Student: An arginine projects from a helix in the middle of this site, on a BolA family transcriptional regulator from Gammaproteobacteria. The binder is an antibody Fv, numbered sequentially along each chain.

The target is: MLSETVKRRIQEALPDAAITIKGEGCSLEALVISEAFAGKSRIQQHRMVMERVKDLIASGELHALSVTTYTPEDWAGRGRE

The starting design is: VH: QVQLQESGPGLVKPSETLSLTCTVSGFSVAGGNLHWVRQAPGKGLEWLGVILDPGNTIYNTPFTSRLTISVDTSKNQFSLKLSSVTAADTAVYYCARLLPIDGDHWGQGTLVTVSS VL: EIVLTQSPDFQSVTPKEKVTITCRASQSVSNDLHWYQQKPDQSPKLLIKHASTLQSGIPSRFSGSGSGTDFTLTINSLEAEDAATYYCQQDSGMPITFGQGTKLEIK

Folding the sequences together gives this model.
């Protein structure tokens, strides 16, 4: 499944990440929680994730990926929402 | 191979909306990381904003009330709308994809003049 | 907002000489400092990313160094084609910002 492929690509680059993929078909949403995001801007964090699936975007298999990123610390403070 | 090309009116009247389109080939706009940067004549580079993905747009602080960046994946285009323009908005406008793993890509730029 | 201050604003330079341009950030940007070259009537061209990584197709006479707040772009033997304006840029913090630019002219 495309969602499993997307999750695997991100996980390979971010082994410590907790990754949740939502959606069906070719337009997906990813929540990625990783310590690797510490000290990085939102643009840098997004780039770290999106570069893992750029070939799927280029081929048209993945039509869209919306990405939300957190460090584990930031996630703990916002997870009650 | 990778190309970005700005298009739109070169002259806009004060108080109206400046509207530009960037047409992209060689990569998909669905991947995001799509920026607008401008440069007033004889001045430095000014970052306007980025669309990271649908619903995830960041604007430079002075432009948050006037700037909209959007993407049209079916046409492989992304666009800029800047409302309520003044002479201070006269600049060359660039579309760009900044700092992907394989380097930067910039359009050639288009001059937009705001004049009565 | 992270302010990048370049020095000098302008320099007139003799070919074959060594040129250094500095960029100072108002707070640490780690190594997320990048250098661009812009020739007249052209779009900016990325020379160096992440302080010191020379981009493909850029002559080896260009080099970058620094981390944190103080960065340097060096041209070891200036060529006439290097007459341009040079900008540093950071993406460590939001918004993305550029230095004010350093214009190099040939004597």
């Amino acid at each position: 499944m495309l969602s499993e492929t997307v999750k695997r690509r991100i996980q390979e680059a971010l082994p410590d990440a907790a990754i949740t993929i939502k959606g069906e078909g070719c337009s997906l949403e990813a929540l990625v929680i990783s310590e690797a995001f510490a000290g990085k801007s939102r643009i840098q964090q997004h780039r770290m994730v999106m570069e893992r699936v750029k070939d799927l975007i280029a081929s048209g298999e993945l039509h869209a990926l919306s990405v939300t990123t957190y460090t584990p610390e930031d996630w703990a403070g916002r997870g009650r929402e | 191979q990778v190309q970005l090309q700005e298009s739109g009116p070169g002259l806009v009247k004060p108080s109206e909306t400046l509207s530009l389109t960037c047409t992209v080939s060689g990569f998909s706009v669905a991947g995001g990381n799509l920026h607008w940067v401008r440069q007033a004549p004889g001045k430095g580079l000014e970052w306007l904003g980025v669309i990271l993905d649908p619903g995830n747009t960041i604007y430079n602080t002075p432009f948050t009330s006037r700037l909209t960046i959007s993407v049209d994946t079916s046409k492989n285009q992304f666009s800029l709308k800047l409302s309520s323009v003044t002479a201070a908005d006269t600049a060359v406008y660039y579309c760009a994809r900044l700092l992907p793993i394989d380097g930067d890509h910039w359009g050639q730029g288009t001059l937009v003049t705001v004049s009565s | 907002e992270i302010v990048l201050t370049q020095s000098p604003d302008f320099q007139s330079v003799t070919p074959k000489e060594k040129v250094t341009i500095t960029c100072r950030a108002s707070q640490s940007v780690s190594n997320d400092l990048h250098w661009y070259q812009q020739k007249p009537d052209q779009s900016p061209k990325l020379l160096i990313k992440h302080a010191s990584t020379l981009q493909s197709g850029i002559p080896s006479r260009f080099s970058g160094s620094g981390s944190g707040t103080d960065f340097t772009l060096t041209i070891n033997s200036l060529e006439a084609e290097d007459a341009a304006t040079y900008y540093c840029q950071q993406d460590s913090g939001m918004p993305i910002t550029f230095g004010q630019g350093t214009k190099l002219e040939i004597k």

Tutor: That arginine is R47. Every structure and binding change here is computed by a model, not measured. Each trial mutates the template, meaning the best design so far.

Student: Light D91 forms a salt bridge with target R47, rests against Q44 and makes a backbone hydrogen bond to S41. What is the net effect of D to G at position 91?

Tutor: A large predicted loss in binding. The model finds no reliable pose, probably because glycine leaves R47 without its charged partner.

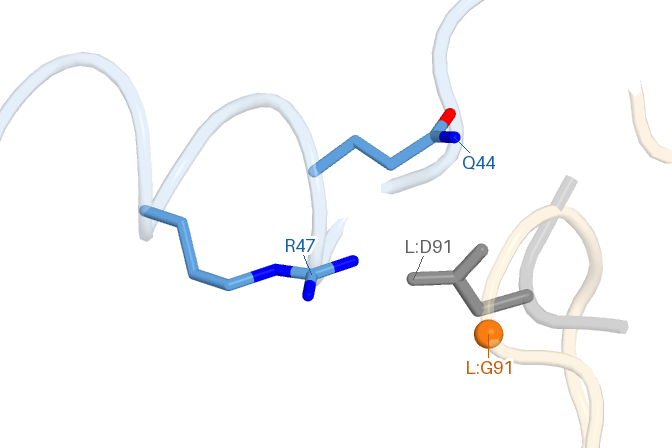
Light D to G at position 91 is shown with target Q44 and R47, with the old side chain gray, the new orange and target residues blue. Dashes in these pictures mark polar contacts in a single prediction; only those that persist from model to model count as bonds in the text.

Student: Heavy L52 lies against target I43 and H46, with a backbone hydrogen bond to H46. Which way would binding move with L to E at position 52?

Tutor: Sharply downward, the model predicts. No dependable pose emerges. Burying a charge against the nonpolar I43 is likely costly.

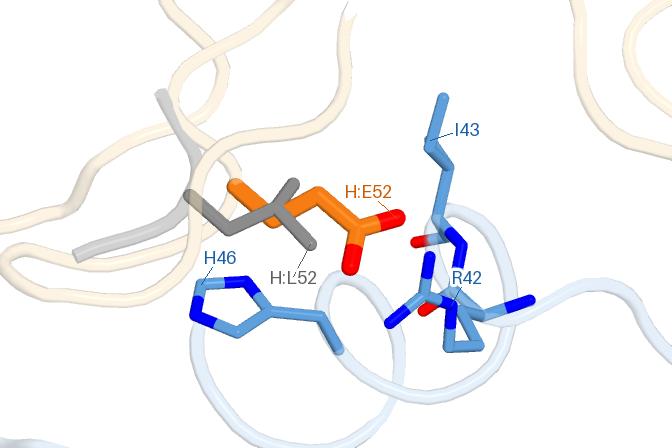
Heavy L to E at position 52 is laid onto the template's pose beside target R42, I43 and H46.

Student: Heavy N33 only grazes target I43 and R47. Does N to Q at position 33 make the binder less effective?

Tutor: No, it is predicted to be more effective, and this becomes the template. Q33 hydrogen-bonds to H46 and the I43 backbone, and packs against I43 and R47. One extra methylene seems to bring the amide within reach, outweighing a lost salt bridge between heavy R97 and target E51.

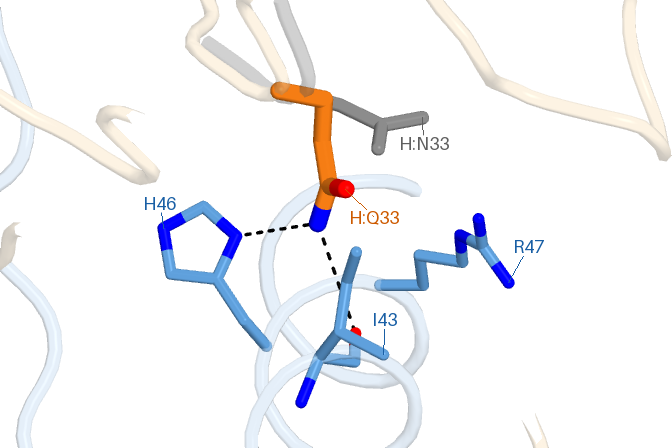
Heavy N to Q at position 33 is shown with target I43, H46 and R47.

Student: Light D91 now has backbone hydrogen bonds to target S41 and Q44, besides its bridge to R47. What is the net effect of D to H at position 91?

Tutor: A large loss in computed binding, with no trustworthy pose. Histidine is bulkier and mostly neutral, so it presumably cannot replace a carboxylate beside arginine.

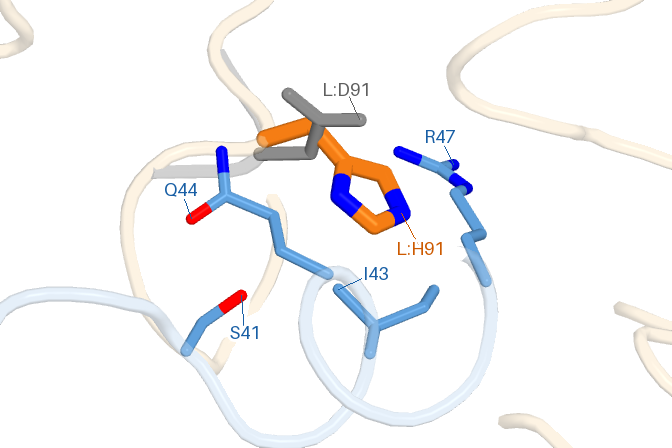
Light D to H at position 91 is laid onto the template's pose beside target S41, I43, Q44 and R47.

Student: Heavy G31 just brushes target H46, M50 and I57. Where would G to A at position 31 take binding?

Tutor: Upward, by prediction, and the mutation is kept. A31 packs against I57, and heavy D53 gains packing on target H46. The methyl group probably fills a small gap.

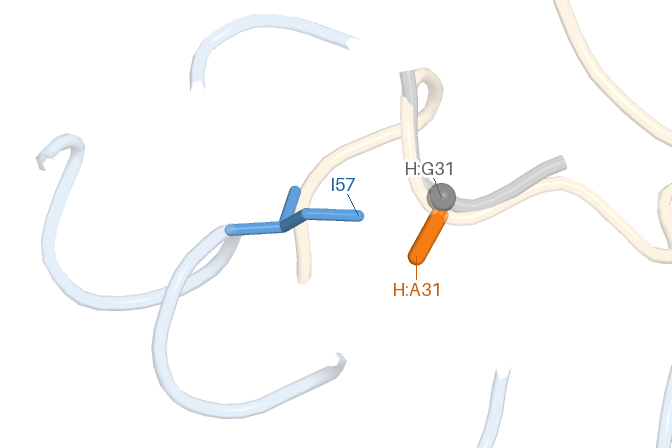
Heavy G to A at position 31 is shown with target I57.

Student: Heavy Q33 hydrogen-bonds to target H46 and the I43 backbone. Does Q to G at position 33 weaken the binder?

Tutor: Yes, modelled binding is weaker, so Q33 stays. Glycine holds no lasting contact with the target, which again suggests that reach matters here.

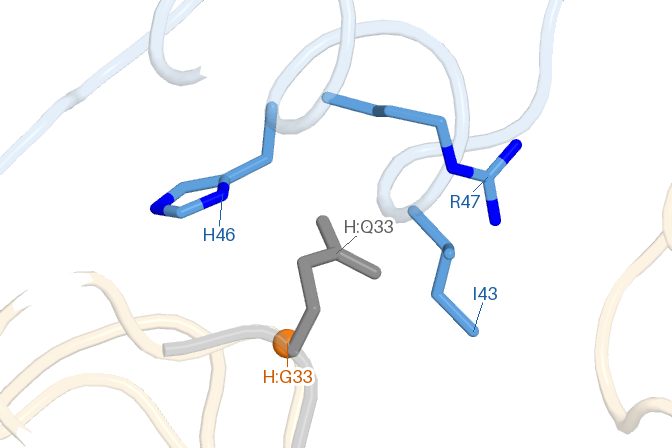
Heavy Q to G at position 33 is shown with target I43, H46 and R47.

Student: Heavy G55, in CDR-H2, scarcely meets S66 on a target strand. What is the net effect of G to R at position 55?

Tutor: A predicted gain, carried into the template. R55 packs against target E29 and S66 and forms a salt bridge with E29, while heavy D53 adds a hydrogen bond to S66. The long, positive side chain likely helps by reaching an acid that glycine cannot.

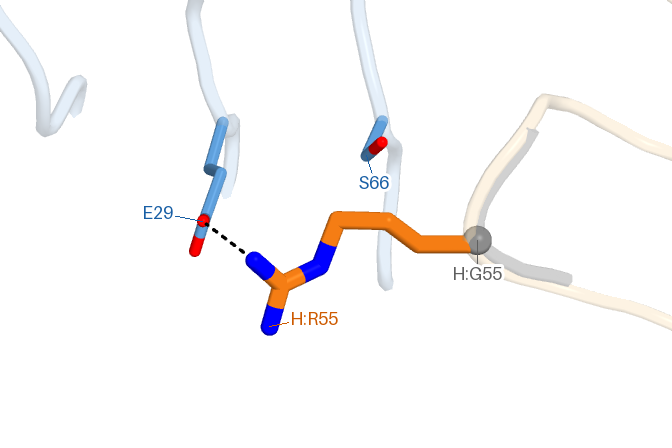
Heavy G to R at position 55 is shown with target E29 and S66.

Student: Light I96 sits against target I43. If the template acquires I to F at position 96, which way does binding go?

Tutor: Downward in the model, so I96 stays. Phenylalanine still contacts I43, as heavy H35 and W47 now do, and heavy Q33 packs against target R47. These contacts don't explain the loss, though the ring may be too bulky.

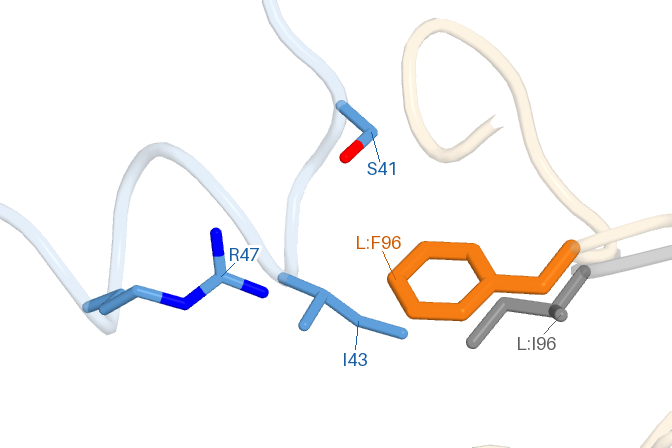
Light I to F at position 96 is shown with target S41, I43 and R47.

Student: Heavy N56 hydrogen-bonds to the backbone of target V67. Does N to I at position 56 make the binder less effective?

Tutor: Yes, far less, by prediction. Isoleucine hardly reaches V67, and the pose shifts. Heavy D53 loses its H46 packing and S66 hydrogen bond, and heavy R55 its E29 packing. The amide seems to pin this loop to the target strand, which a hydrocarbon side chain cannot do.

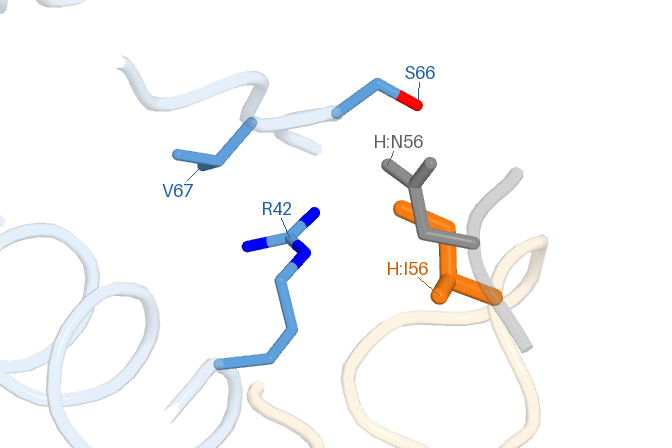
Heavy N to I at position 56 is shown with target R42, S66 and V67.

Student: Heavy I58 leans on target R42. What is the net effect of I to E at position 58?

Tutor: Essentially none is predicted, so the template stands. Glutamate only skims R42, and heavy R55 loses its packing on target E29. The R42 contact appears to matter little, and a nearby opposite charge does not guarantee a salt bridge.

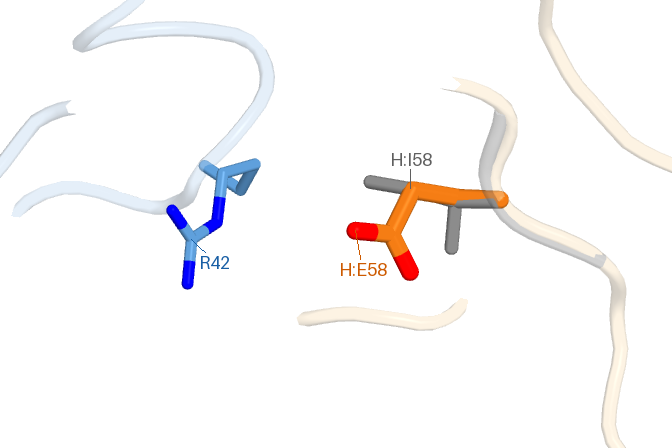
Heavy I to E at position 58 is shown with target R42.

Student: Back to light I96, against target I43. Where would binding move with I to V at position 96?

Tutor: Probably nowhere; the prediction is about flat, and I96 stays. Valine makes only faint contact with I43. This position seems to tolerate a little less bulk better than more.

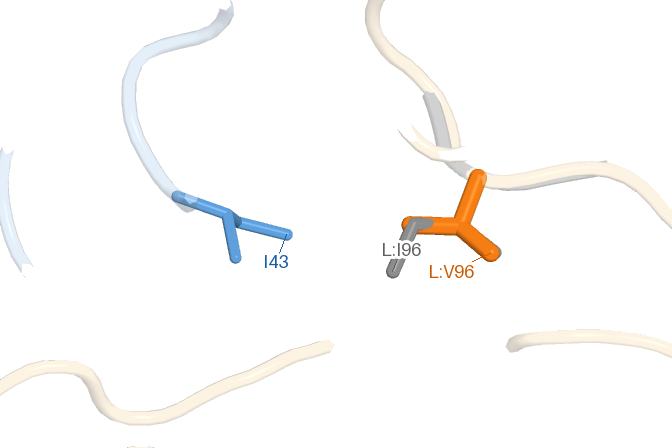
Light I to V at position 96 is shown with target I43.

Student: Light D91 still engages target S41, Q44 and R47. Does D to Q at position 91 weaken the binder?

Tutor: Yes, predicted binding falls steeply, and the pose becomes uncertain. Glutamine can hydrogen-bond but is uncharged. Together with glycine and histidine, it suggests that R47 needs a compact, negative partner.

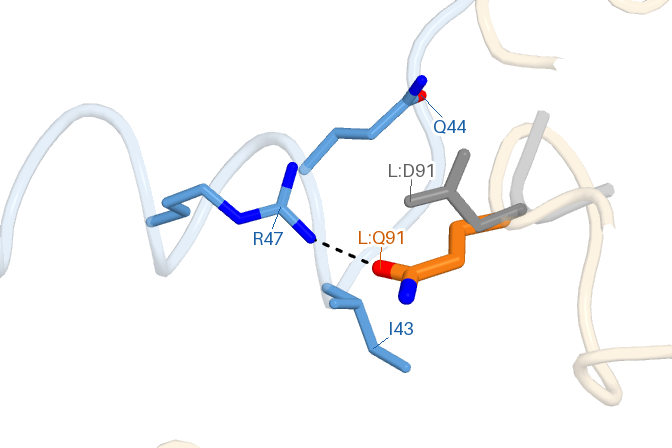
Light D to Q at position 91 is shown with target I43, Q44 and R47.

Student: Heavy D53 packs against target H46 and S66, hydrogen-bonding to both and to the V67 backbone. What is the net effect of D to F at position 53?

Tutor: A computed loss, so D53 stays. The ring lies on target A64 and S66, and heavy A30 gains a backbone hydrogen bond with target L65. But the aspartate's hydrogen bonds vanish, heavy L52 loses its I43 packing and H46 hydrogen bond, and heavy R55 its E29 packing. The new contacts apparently cannot repay that.

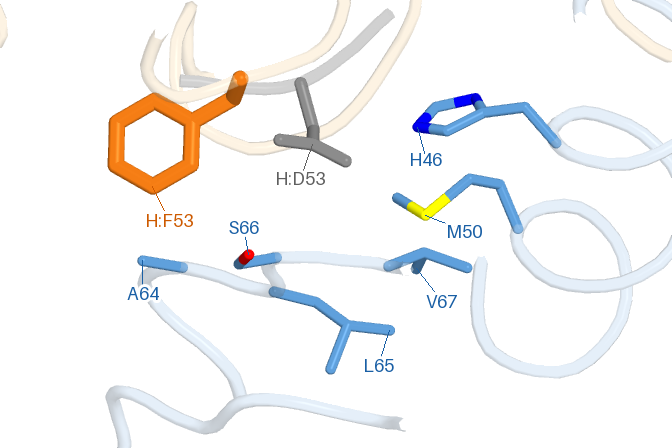
Heavy D to F at position 53 is shown with target H46, A64, L65, S66 and V67.

Student: Heavy I101, in CDR-H3, rests on target E51. Which way would binding move with I to D at position 101?

Tutor: Upward, the model predicts, and the mutation is kept. D101 itself has no stable target contact. Heavy D102 gains a salt bridge with target K54, though it also nears the like-charged E51. Heavy Q33 gains packing on target R47, while heavy L99 loses its backbone hydrogen bond there. The benefit may be indirect, through a rearranged loop, but the contacts are mixed.

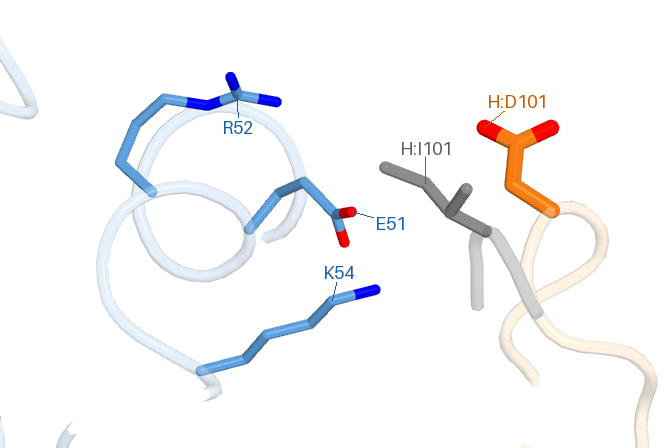
Heavy I to D at position 101 is shown with target E51, R52 and K54.

Student: Light M94 packs against target S41 and I43. Does M to S at position 94 make the binder less effective?

Tutor: No, it is predicted to be about equally effective, and the template is unchanged. Serine just brushes S41, but heavy Q33 gains a hydrogen bond to target R47 and heavy W47 meets target I43, perhaps compensating.

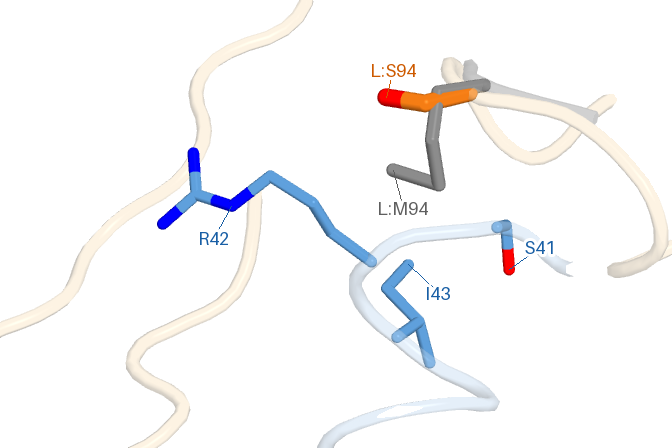
Light M to S at position 94 is shown with target S41, R42 and I43.

Student: Which design ranks best overall?

Tutor: The one with four heavy mutations: G to A at position 31, N to Q at position 33, G to R at position 55 and I to D at position 101. Its predicted binding is far better than the start's, and its interface is modelled with confidence.

Its sequence is: VH: QVQLQESGPGLVKPSETLSLTCTVSGFSVAAGQLHWVRQAPGKGLEWLGVILDPRNTIYNTPFTSRLTISVDTSKNQFSLKLSSVTAADTAVYYCARLLPDDGDHWGQGTLVTVSS VL: EIVLTQSPDFQSVTPKEKVTITCRASQSVSNDLHWYQQKPDQSPKLLIKHASTLQSGIPSRFSGSGSGTDFTLTINSLEAEDAATYYCQQDSGMPITFGQGTKLEIK

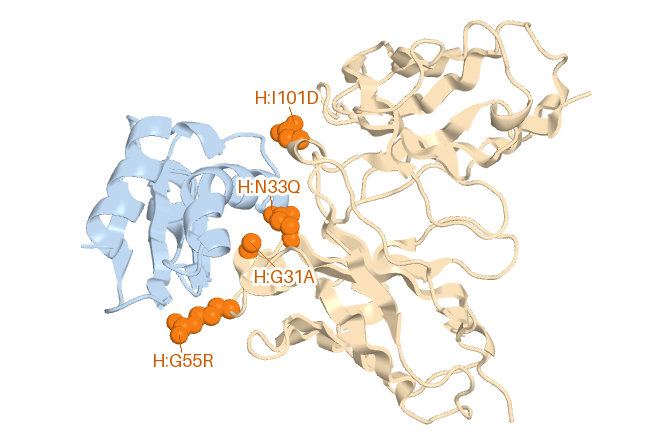
The final complex shows the target in pale blue and the binder in pale orange, with side chains that differ from the start as orange spheres.

Student: So what does this target want from a binder?

Tutor: Along the target helix, the predictions favor aspartate at light 91 for R47, a nonpolar leucine at heavy 52 against I43 and H46, and glutamine's longer reach at heavy 33. Along the target strands, they favor small hydrogen-bonding side chains, heavy D53 and N56, for the V67 backbone, and arginine at heavy 55 for E29. They also prefer alanine to glycine at heavy 31, and aspartate to isoleucine at heavy 101.

Heavy 58 and light 94 look more forgiving, and light 96 takes isoleucine or valine. The predictions argue against removing the charge at light 91, adding one at heavy 52, shortening heavy 33, making heavy 53 or 56 hydrophobic, or placing a large ring at light 96.